Side chains at the interface of a transposase minibinder

The surface this binder covers is a stretch of beta sheet and its flanking loops, where hydrophobic side chains lie among histidines and basic residues. It belongs to a transposase IS200-like domain-containing protein from Alteromonadales.

Target sequence: MEVRVSSHGLYRLQYHVVWVTKYRRRILKPFVVEYLRKVLPKLLRSMPGVTIERMGFDNDHMHMLMVIPPKYSIAEVMGKLKAQSASNMRKTFKWLGKVYWNENIVWSPGYFVSSVGLDEHTIRNYVEHQGRKDSDQLRMEL

The starting minibinder, 73 residues long: SDFGFKSIKNRNFVFVSDDKQPPSFIRRFNEFNRLLRKALKKGDEKAYKKIEVEMLDAALEFWWEQFRERRRQ

Predicted complex (target, then binder):
């Protein structure tokens, strides 16, 4: 894991993220996967510094290795990226409406996250402290 | 090019959900994390993928229980 330190703490952290499709429906077909590989990086343009280093797909869940700078909460990034990708997918793949009875979601409401090279306490602290503006909580010694 | 077993360097997964998790689910999830770490240490991809599937199944059960509870209210 690459770690960078500034006068205010660490700002490049890697996370293993797992998203599960709503009801574990097997909607991640090859065409959908190809689409998501193109769209997800484009959606990150609104969150400078957030990157996806790797993506992996199964029919009902996906994995990402992400870099999320400390100035962003993990929950904020997940919420925006999930909402925007679901909206784009529903517009592009109209058959998703039949799969989900025209509900406006594609992803299950939760996610799995693990920090590469960081302990579980650090990840829980980032996720559980939504709305905090104290950057000292994002400083980590490695 | 795929996100494969050799790319996995995680310690523990944290399951994030808006709904409160009962103690039995928390115990199951802690066990999943223990088993996933063991599989990674041994380099046992088959075991890792089996446990991952079980973890995803447990999450689905949790989400279905929450859905049914909201309908009953």
């Amino acid at each position: 894991m690459e770690v960078r330190v500034s006068s205010h703490g660490l700002y490049r952290l890697q996370y293993h993220v797992v998203w599960v499709t709503k009801y574990r429906r097997r909607i991640l077909k090859p065409f959908v996967v190809e689409y998501l590989r193109k769209v997800l990086p484009k959606l990150l343009r609104s969150m400078p510094g957030v990157t996806i280093e790797r993506m992996g797909f199964d029919n009902d869940h996906m994995h990402m290795l992400m870099v999320i700078p400390p100035k962003y909460s993990i929950a904020e990034v997940m919420g925006k990226l999930k909402a925007q990708s679901a909206s784009n997918m529903r517009k592009t793949f109209k058959w998703l409406g039949k799969v989900y009875w025209n509900e406006n979601i594609v992803w299950s409401p939760g996610y799995f996250v693990s920090s590469v090279g960081l302990d579980e306490h650090t990840i829980r602290n980032y996720v559980e402290h939504q709305g905090r503006k104290d950057s000292d909580q994002l400083r980590m010694e490695l | 090019s795929d996100f494969g077993f050799k790319s996995i360097k995680n310690r523990n997964f944290v399951f994030v959900s808006d709904d409160k998790q009962p103690p039995s689910f928390i115990r199951r999830f802690n066990e999943f994390n223990r088993l996933l770490r063991k599989a990674l240490k041994k380099g046992d991809e088959k075991a890792y993928k089996k446990i991952e599937v079980e973890m995803l199944d447990a999450a689905l059960e949790f989400w279905w229980e929450q859905f049914r509870e909201r309908r009953r209210q």

The binder's opening loop lies across target H16 and R54, a short strand pairs with target Y111 and V113, and its second helix runs past target F112 and R24. Every structure and binding outcome here comes from computation rather than experiment. Each round alters the template, the best design so far.

What follows from W to Q at position 64 and F to E at position 67, both in the second helix? The pair is predicted to strengthen binding greatly and becomes the template. Position 64 gives up its packing against target Y23, while E67 forms a salt bridge with target K22 where phenylalanine had no lasting partner. Binder W63 also gains a hydrogen bond to the backbone of target P109. Charge pairing is a plausible reason, though neither substitution is tested alone.

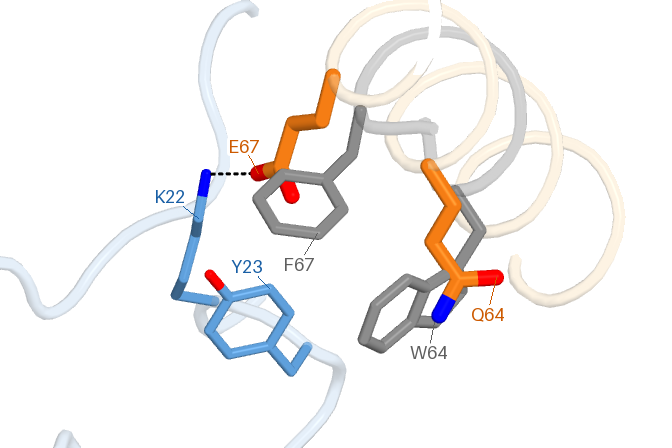
W to Q at position 64 and F to E at position 67, with old side chains gray, new ones orange, and target K22 and Y23 blue. The close-ups each come from a single predicted structure, whose polar contacts are dashed; a bond that most other predictions lack is treated as absent in the text.

How does L to D at position 56, in the same helix, fare? It is far inferior by the score and is dropped. Leucine rests against target R24, H61 and F112, whereas the aspartate variant cannot be placed reliably. Burying a carboxylate probably costs more than the nearby arginine repays.

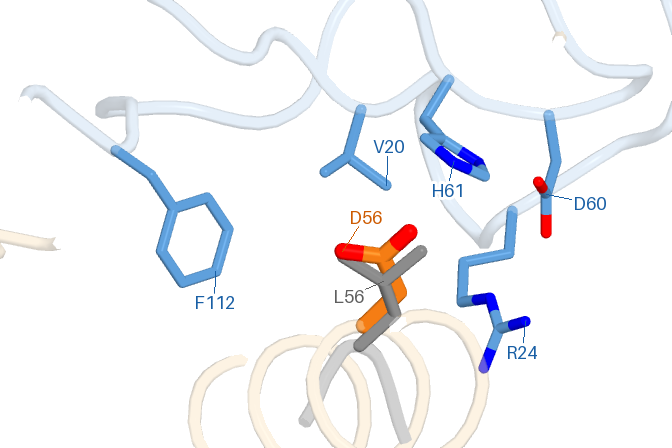
L to D at position 56, overlaid on the template's pose near target R24, H61 and F112.

What about W to E at position 63, further along that helix? Predicted binding hardly changes, and the template keeps tryptophan. The ring lies against target V20, S108 and P109. Glutamate still touches P109 and hydrogen bonds to target S108 and the G110 backbone, so polar contacts may offset the lost packing.

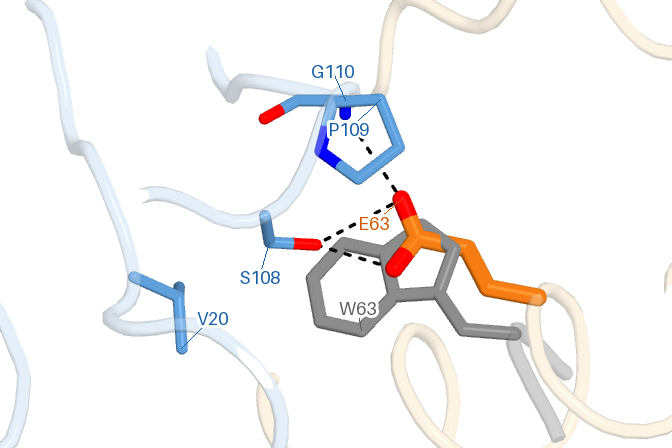
W to E at position 63, with target V20, S108, P109 and G110.

What happens with V to E at position 14, in the strand, plus L to F at position 56? Together they are predicted to weaken binding, and neither is kept. Position 14 retains its backbone bond to target V113 but loses packing against target I123 and R124. Phenylalanine adds target V18 and V20 to leucine's contacts, and the binder shifts. The strand's loss may outweigh the helix's gain, but the effects are entangled.

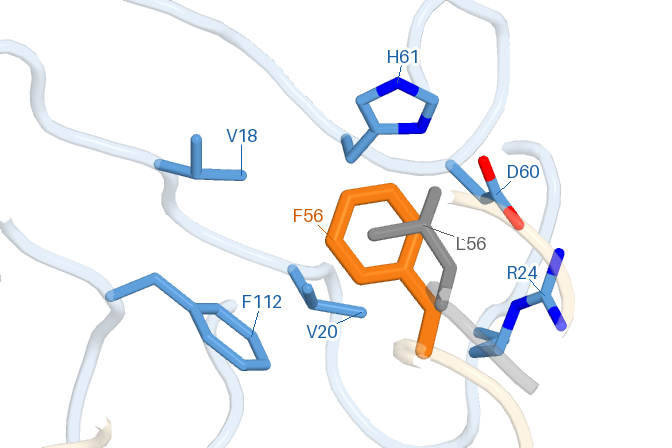
L to F at position 56, among target V18, V20, R24, H61 and F112.

Where do D to Y at position 2, in the opening loop, and M to L at position 55, in the second helix, leave the design? It is inferior by the score, so the template stands. Tyrosine forfeits aspartate's salt bridge with target R37 and finds no steady replacement, while leucine meets target F112 as methionine does. The binder moves, and its F3 loses several contacts, suggesting that the bridge helps hold the loop.

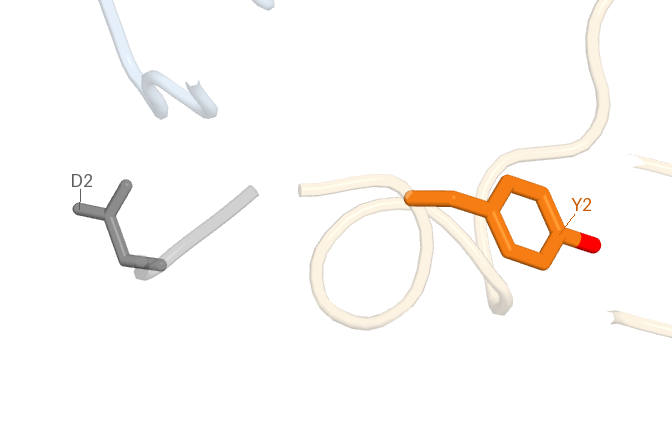
D to Y at position 2, with the old binder overlaid on the new pose and no target residue near enough to draw.

What does V to L at position 16, in the strand, do? It is predicted to weaken binding sharply and is discarded. Valine both packs against target Y111 and pairs with its backbone; with leucine, no dependable arrangement emerges. A compact, beta-branched residue probably suits both the strand and the available space better.

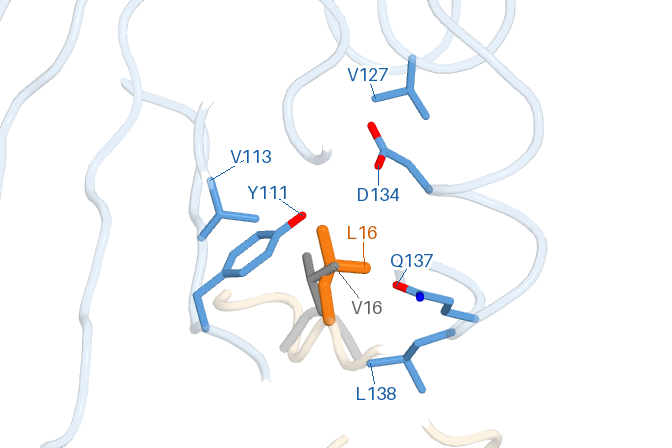
V to L at position 16, near target Y111, V113 and V127.

And S to A at position 7, in the opening loop? The score is about level, and serine stays. Serine only grazes target R54 in this template, and alanine settles against it, so the hydroxyl appears dispensable.

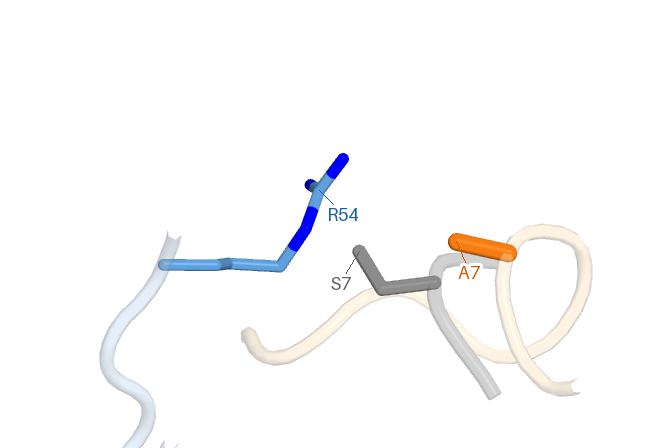
S to A at position 7, beside target R54.

How do S to L at position 1, the chain's tip, and L to W at position 56 compare with the template? They are far inferior by the score and are set aside. Position 1 trades faint contact with target R37 and M55 for packing against target R54. Tryptophan keeps target F112 but exchanges R24 and H61 for V18 and H63 as the binder repositions. The indole may be too bulky, although the other substitution could contribute.

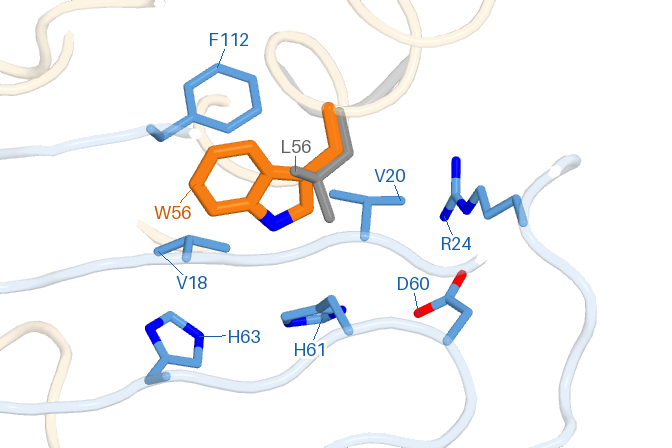
L to W at position 56, among target V18, R24, H61, H63 and F112.

What comes of K to M at position 9 and R to W at position 11, in the loop before the strand? Predicted binding weakens greatly, and the template is unchanged. Methionine touches target V116 as lysine does. Arginine brushes target S114, S115 and L118 through E120, but tryptophan brushes only S114. Binder N12 loses its hydrogen bond to target E120, and binder F3 its backbone bond to target M55, so the whole loop may be disturbed.

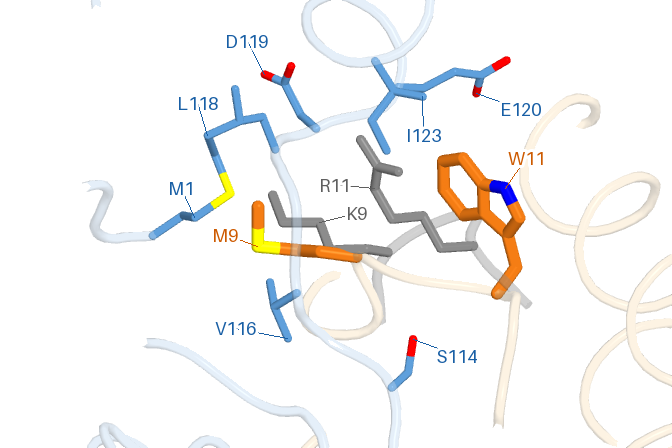
K to M at position 9 and R to W at position 11, near target S114, V116 and E120.

What is the effect of V to N at position 53, in the second helix? It is superior by the score and joins the template. Valine scarcely reaches target R24, whereas asparagine hydrogen bonds to it through both backbone and side chain. An amide oxygen is a natural acceptor for arginine, which likely explains the gain.

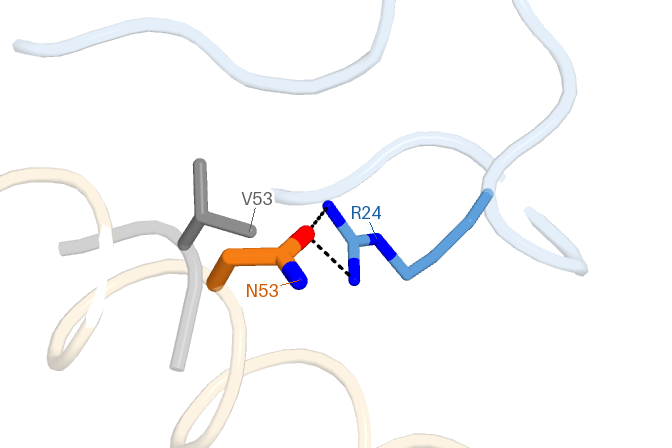
V to N at position 53, beside target R24.

How does the design respond to V to K at position 14? Predicted binding is much the same, and valine remains. Both residues make the strand's backbone bond to target V113, which needs no particular side chain. Binder K9 loses contact with target V116 at no evident cost.

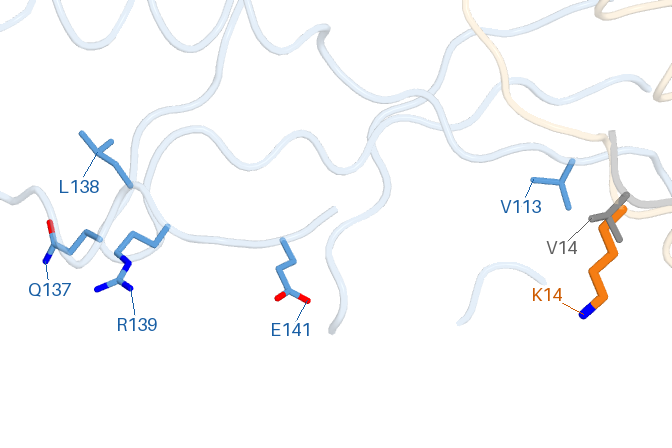
V to K at position 14, with target V113, Q137 and E141.

What of D to R at position 57 with W to A at position 63, both in the second helix? This variant is far inferior by the score and goes no further. In the template, aspartate forms a salt bridge with target R24 and tryptophan covers target V20, S108 and P109; the variant has no trustworthy placement. Arginine may repel R24, and alanine offers neither a ring nor glutamate's hydrogen bonds, so either could be responsible.

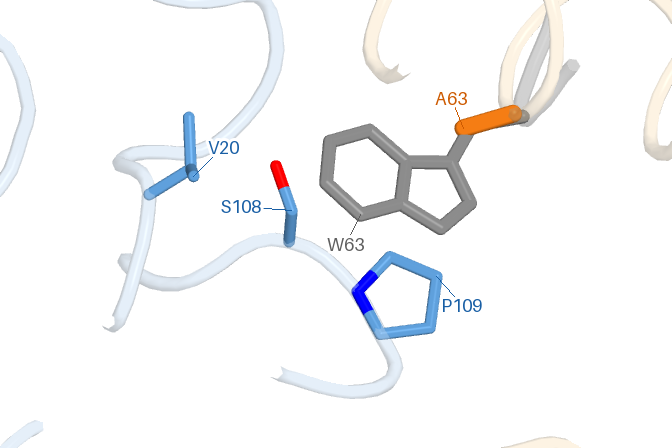
W to A at position 63, overlaid on the template's pose by target V20, S108 and P109.

What results from R to V at position 11, in the loop, and F to I at position 29, in the first helix? They are predicted to strengthen binding, and both enter the template. Arginine skims target S114 and S115, while valine skims target H16, S114, V116 and G117. Isoleucine touches target F112 more lightly than phenylalanine does. These contacts do not explain the gain or show which substitution supplies it.

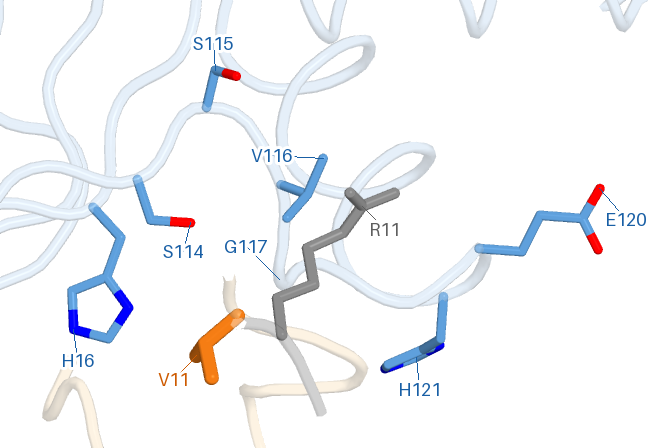
R to V at position 11, near target H16, S114, V116 and G117.

How does K to M at position 9 fare alongside F to E at position 15, in the strand? A large weakening of binding is predicted, and both are rejected. K9 in this template bonds to the backbone of target G117 and leans on L118; methionine only grazes target F112. Glutamate loses phenylalanine's packing against F112, and the binder shifts. Charge probably suits that aromatic surface poorly, though methionine at position 9 has now appeared in two inferior pairs.

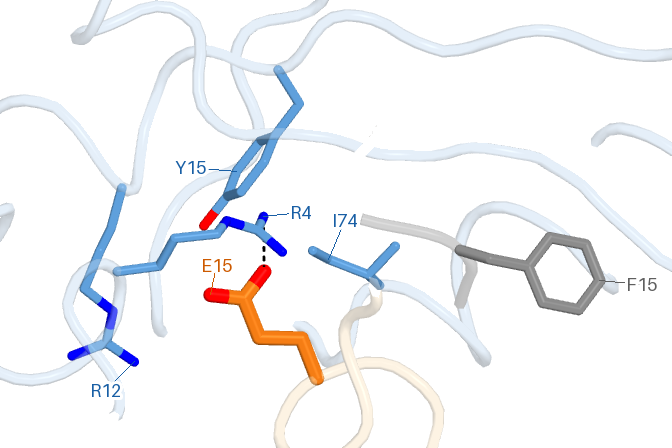
F to E at position 15, with the old binder overlaid on the new pose near target R4, R12, Y15 and I74.

What does E to L at position 52, in the second helix, bring? It roughly ties by the score, so glutamate stays. Hydrogen bonds to target H61 and H63 give way to glancing contact, while binder L56 picks up target V20. Those bonds may be worth little, or the added packing may compensate.

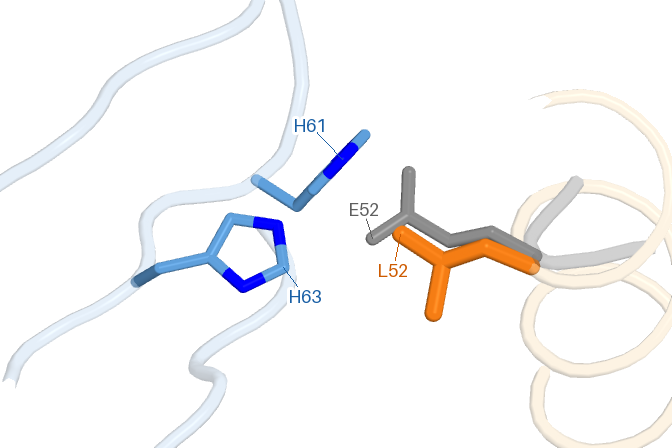
E to L at position 52, beside target H61 and H63.

And K to R at position 9 with A to S at position 59, in the second helix? Predicted binding holds about steady, and neither is adopted. Arginine loses lysine's contacts with target G117 and L118, which suggests they are not essential. Serine, nearly as small as alanine, still fits against target F112.

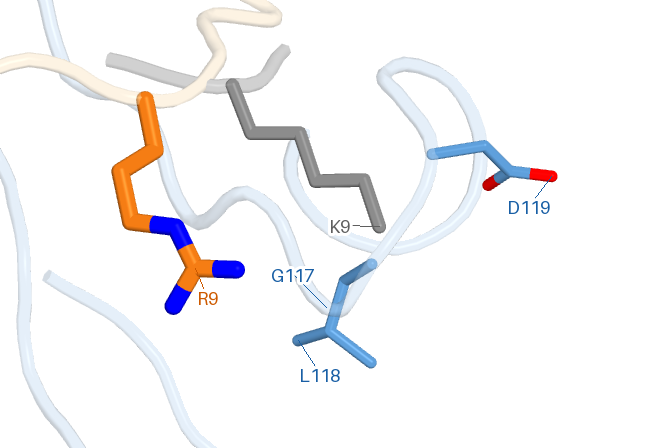
K to R at position 9, near target G117, L118 and D119.

What if S to Q at position 7 accompanies L to F at position 56? The score shows little difference, and the template is retained. Glutamine loses the hydrogen bond that serine now makes to target R54, while phenylalanine again adds target V18 and V20. The ring thus seems tolerable, which casts suspicion on glutamate at position 14 in the earlier pairing.

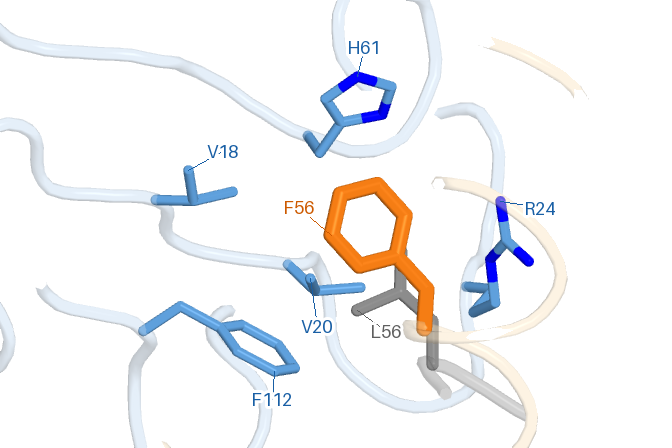
L to F at position 56, with target V18, V20, R24, H61 and F112.

Where do F to T at position 3, in the opening loop, and F to V at position 15 lead? They are predicted to weaken binding and are not kept. Binder F3 nestles among target H16, R54, M55, H63, M64 and L65, but threonine holds none of them. Valine still meets target F112, while the binder shifts and its D2 parts from target R37. Emptying the F3 pocket is the likelier cause, though it is not isolated.

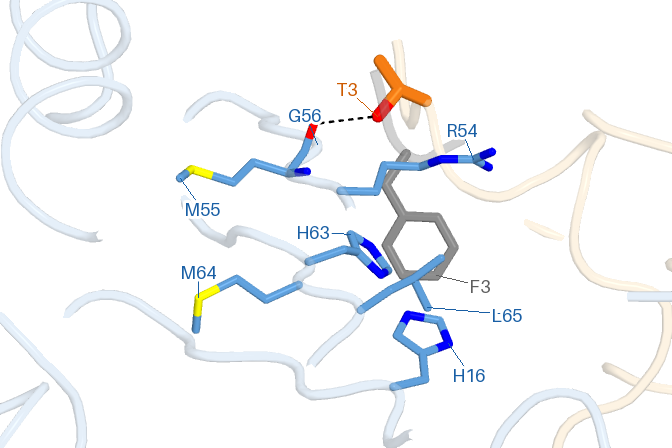
F to T at position 3, among target H16, R54, M55, H63 and L65.

The best design overall, far superior to the start by the score, carries R to V at position 11, F to I at position 29, V to N at position 53, W to Q at position 64 and F to E at position 67. Its interface is predicted with confidence.

Its sequence: SDFGFKSIKNVNFVFVSDDKQPPSFIRRINEFNRLLRKALKKGDEKAYKKIENEMLDAALEFWQEQERERRRQ

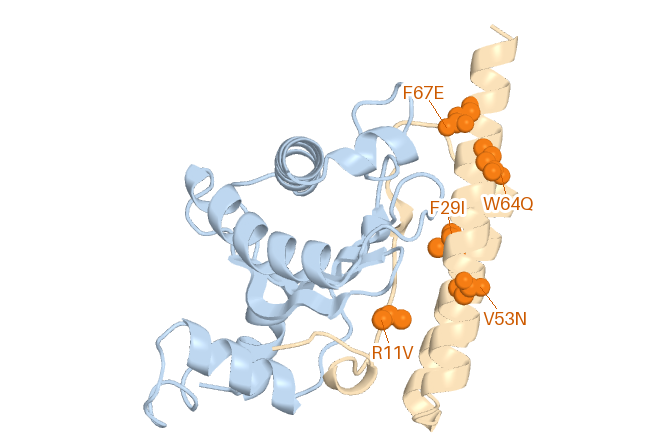
The whole final complex, with the target pale blue, the binder pale orange, and side chains that differ from the start as orange spheres.

What, then, does this target want? The predictions favor a hydrophobic center, with binder F13, F15, M55, L56 and a small residue at position 59 gathered around target F112. Position 56 suits leucine and appears to accept phenylalanine. They also favor a paired strand with valine at position 16, and an opening loop held by binder F3. Around that center, they favor acids or hydrogen bond acceptors facing the target's basic residues: binder D2 at target R37, binder N53 and D57 at target R24, and binder E67 near target K22, although that bridge is not among the final model's steady contacts. Binder positions 7, 52 and 63 allow some variation.

The clearest things to avoid, by these predictions, are aspartate at position 56 and leucine at position 16. Paired substitutions also warn, less directly, against tryptophan at position 11 or 56, methionine at position 9, glutamate at position 14 or 15, and arginine at position 57 combined with alanine at position 63.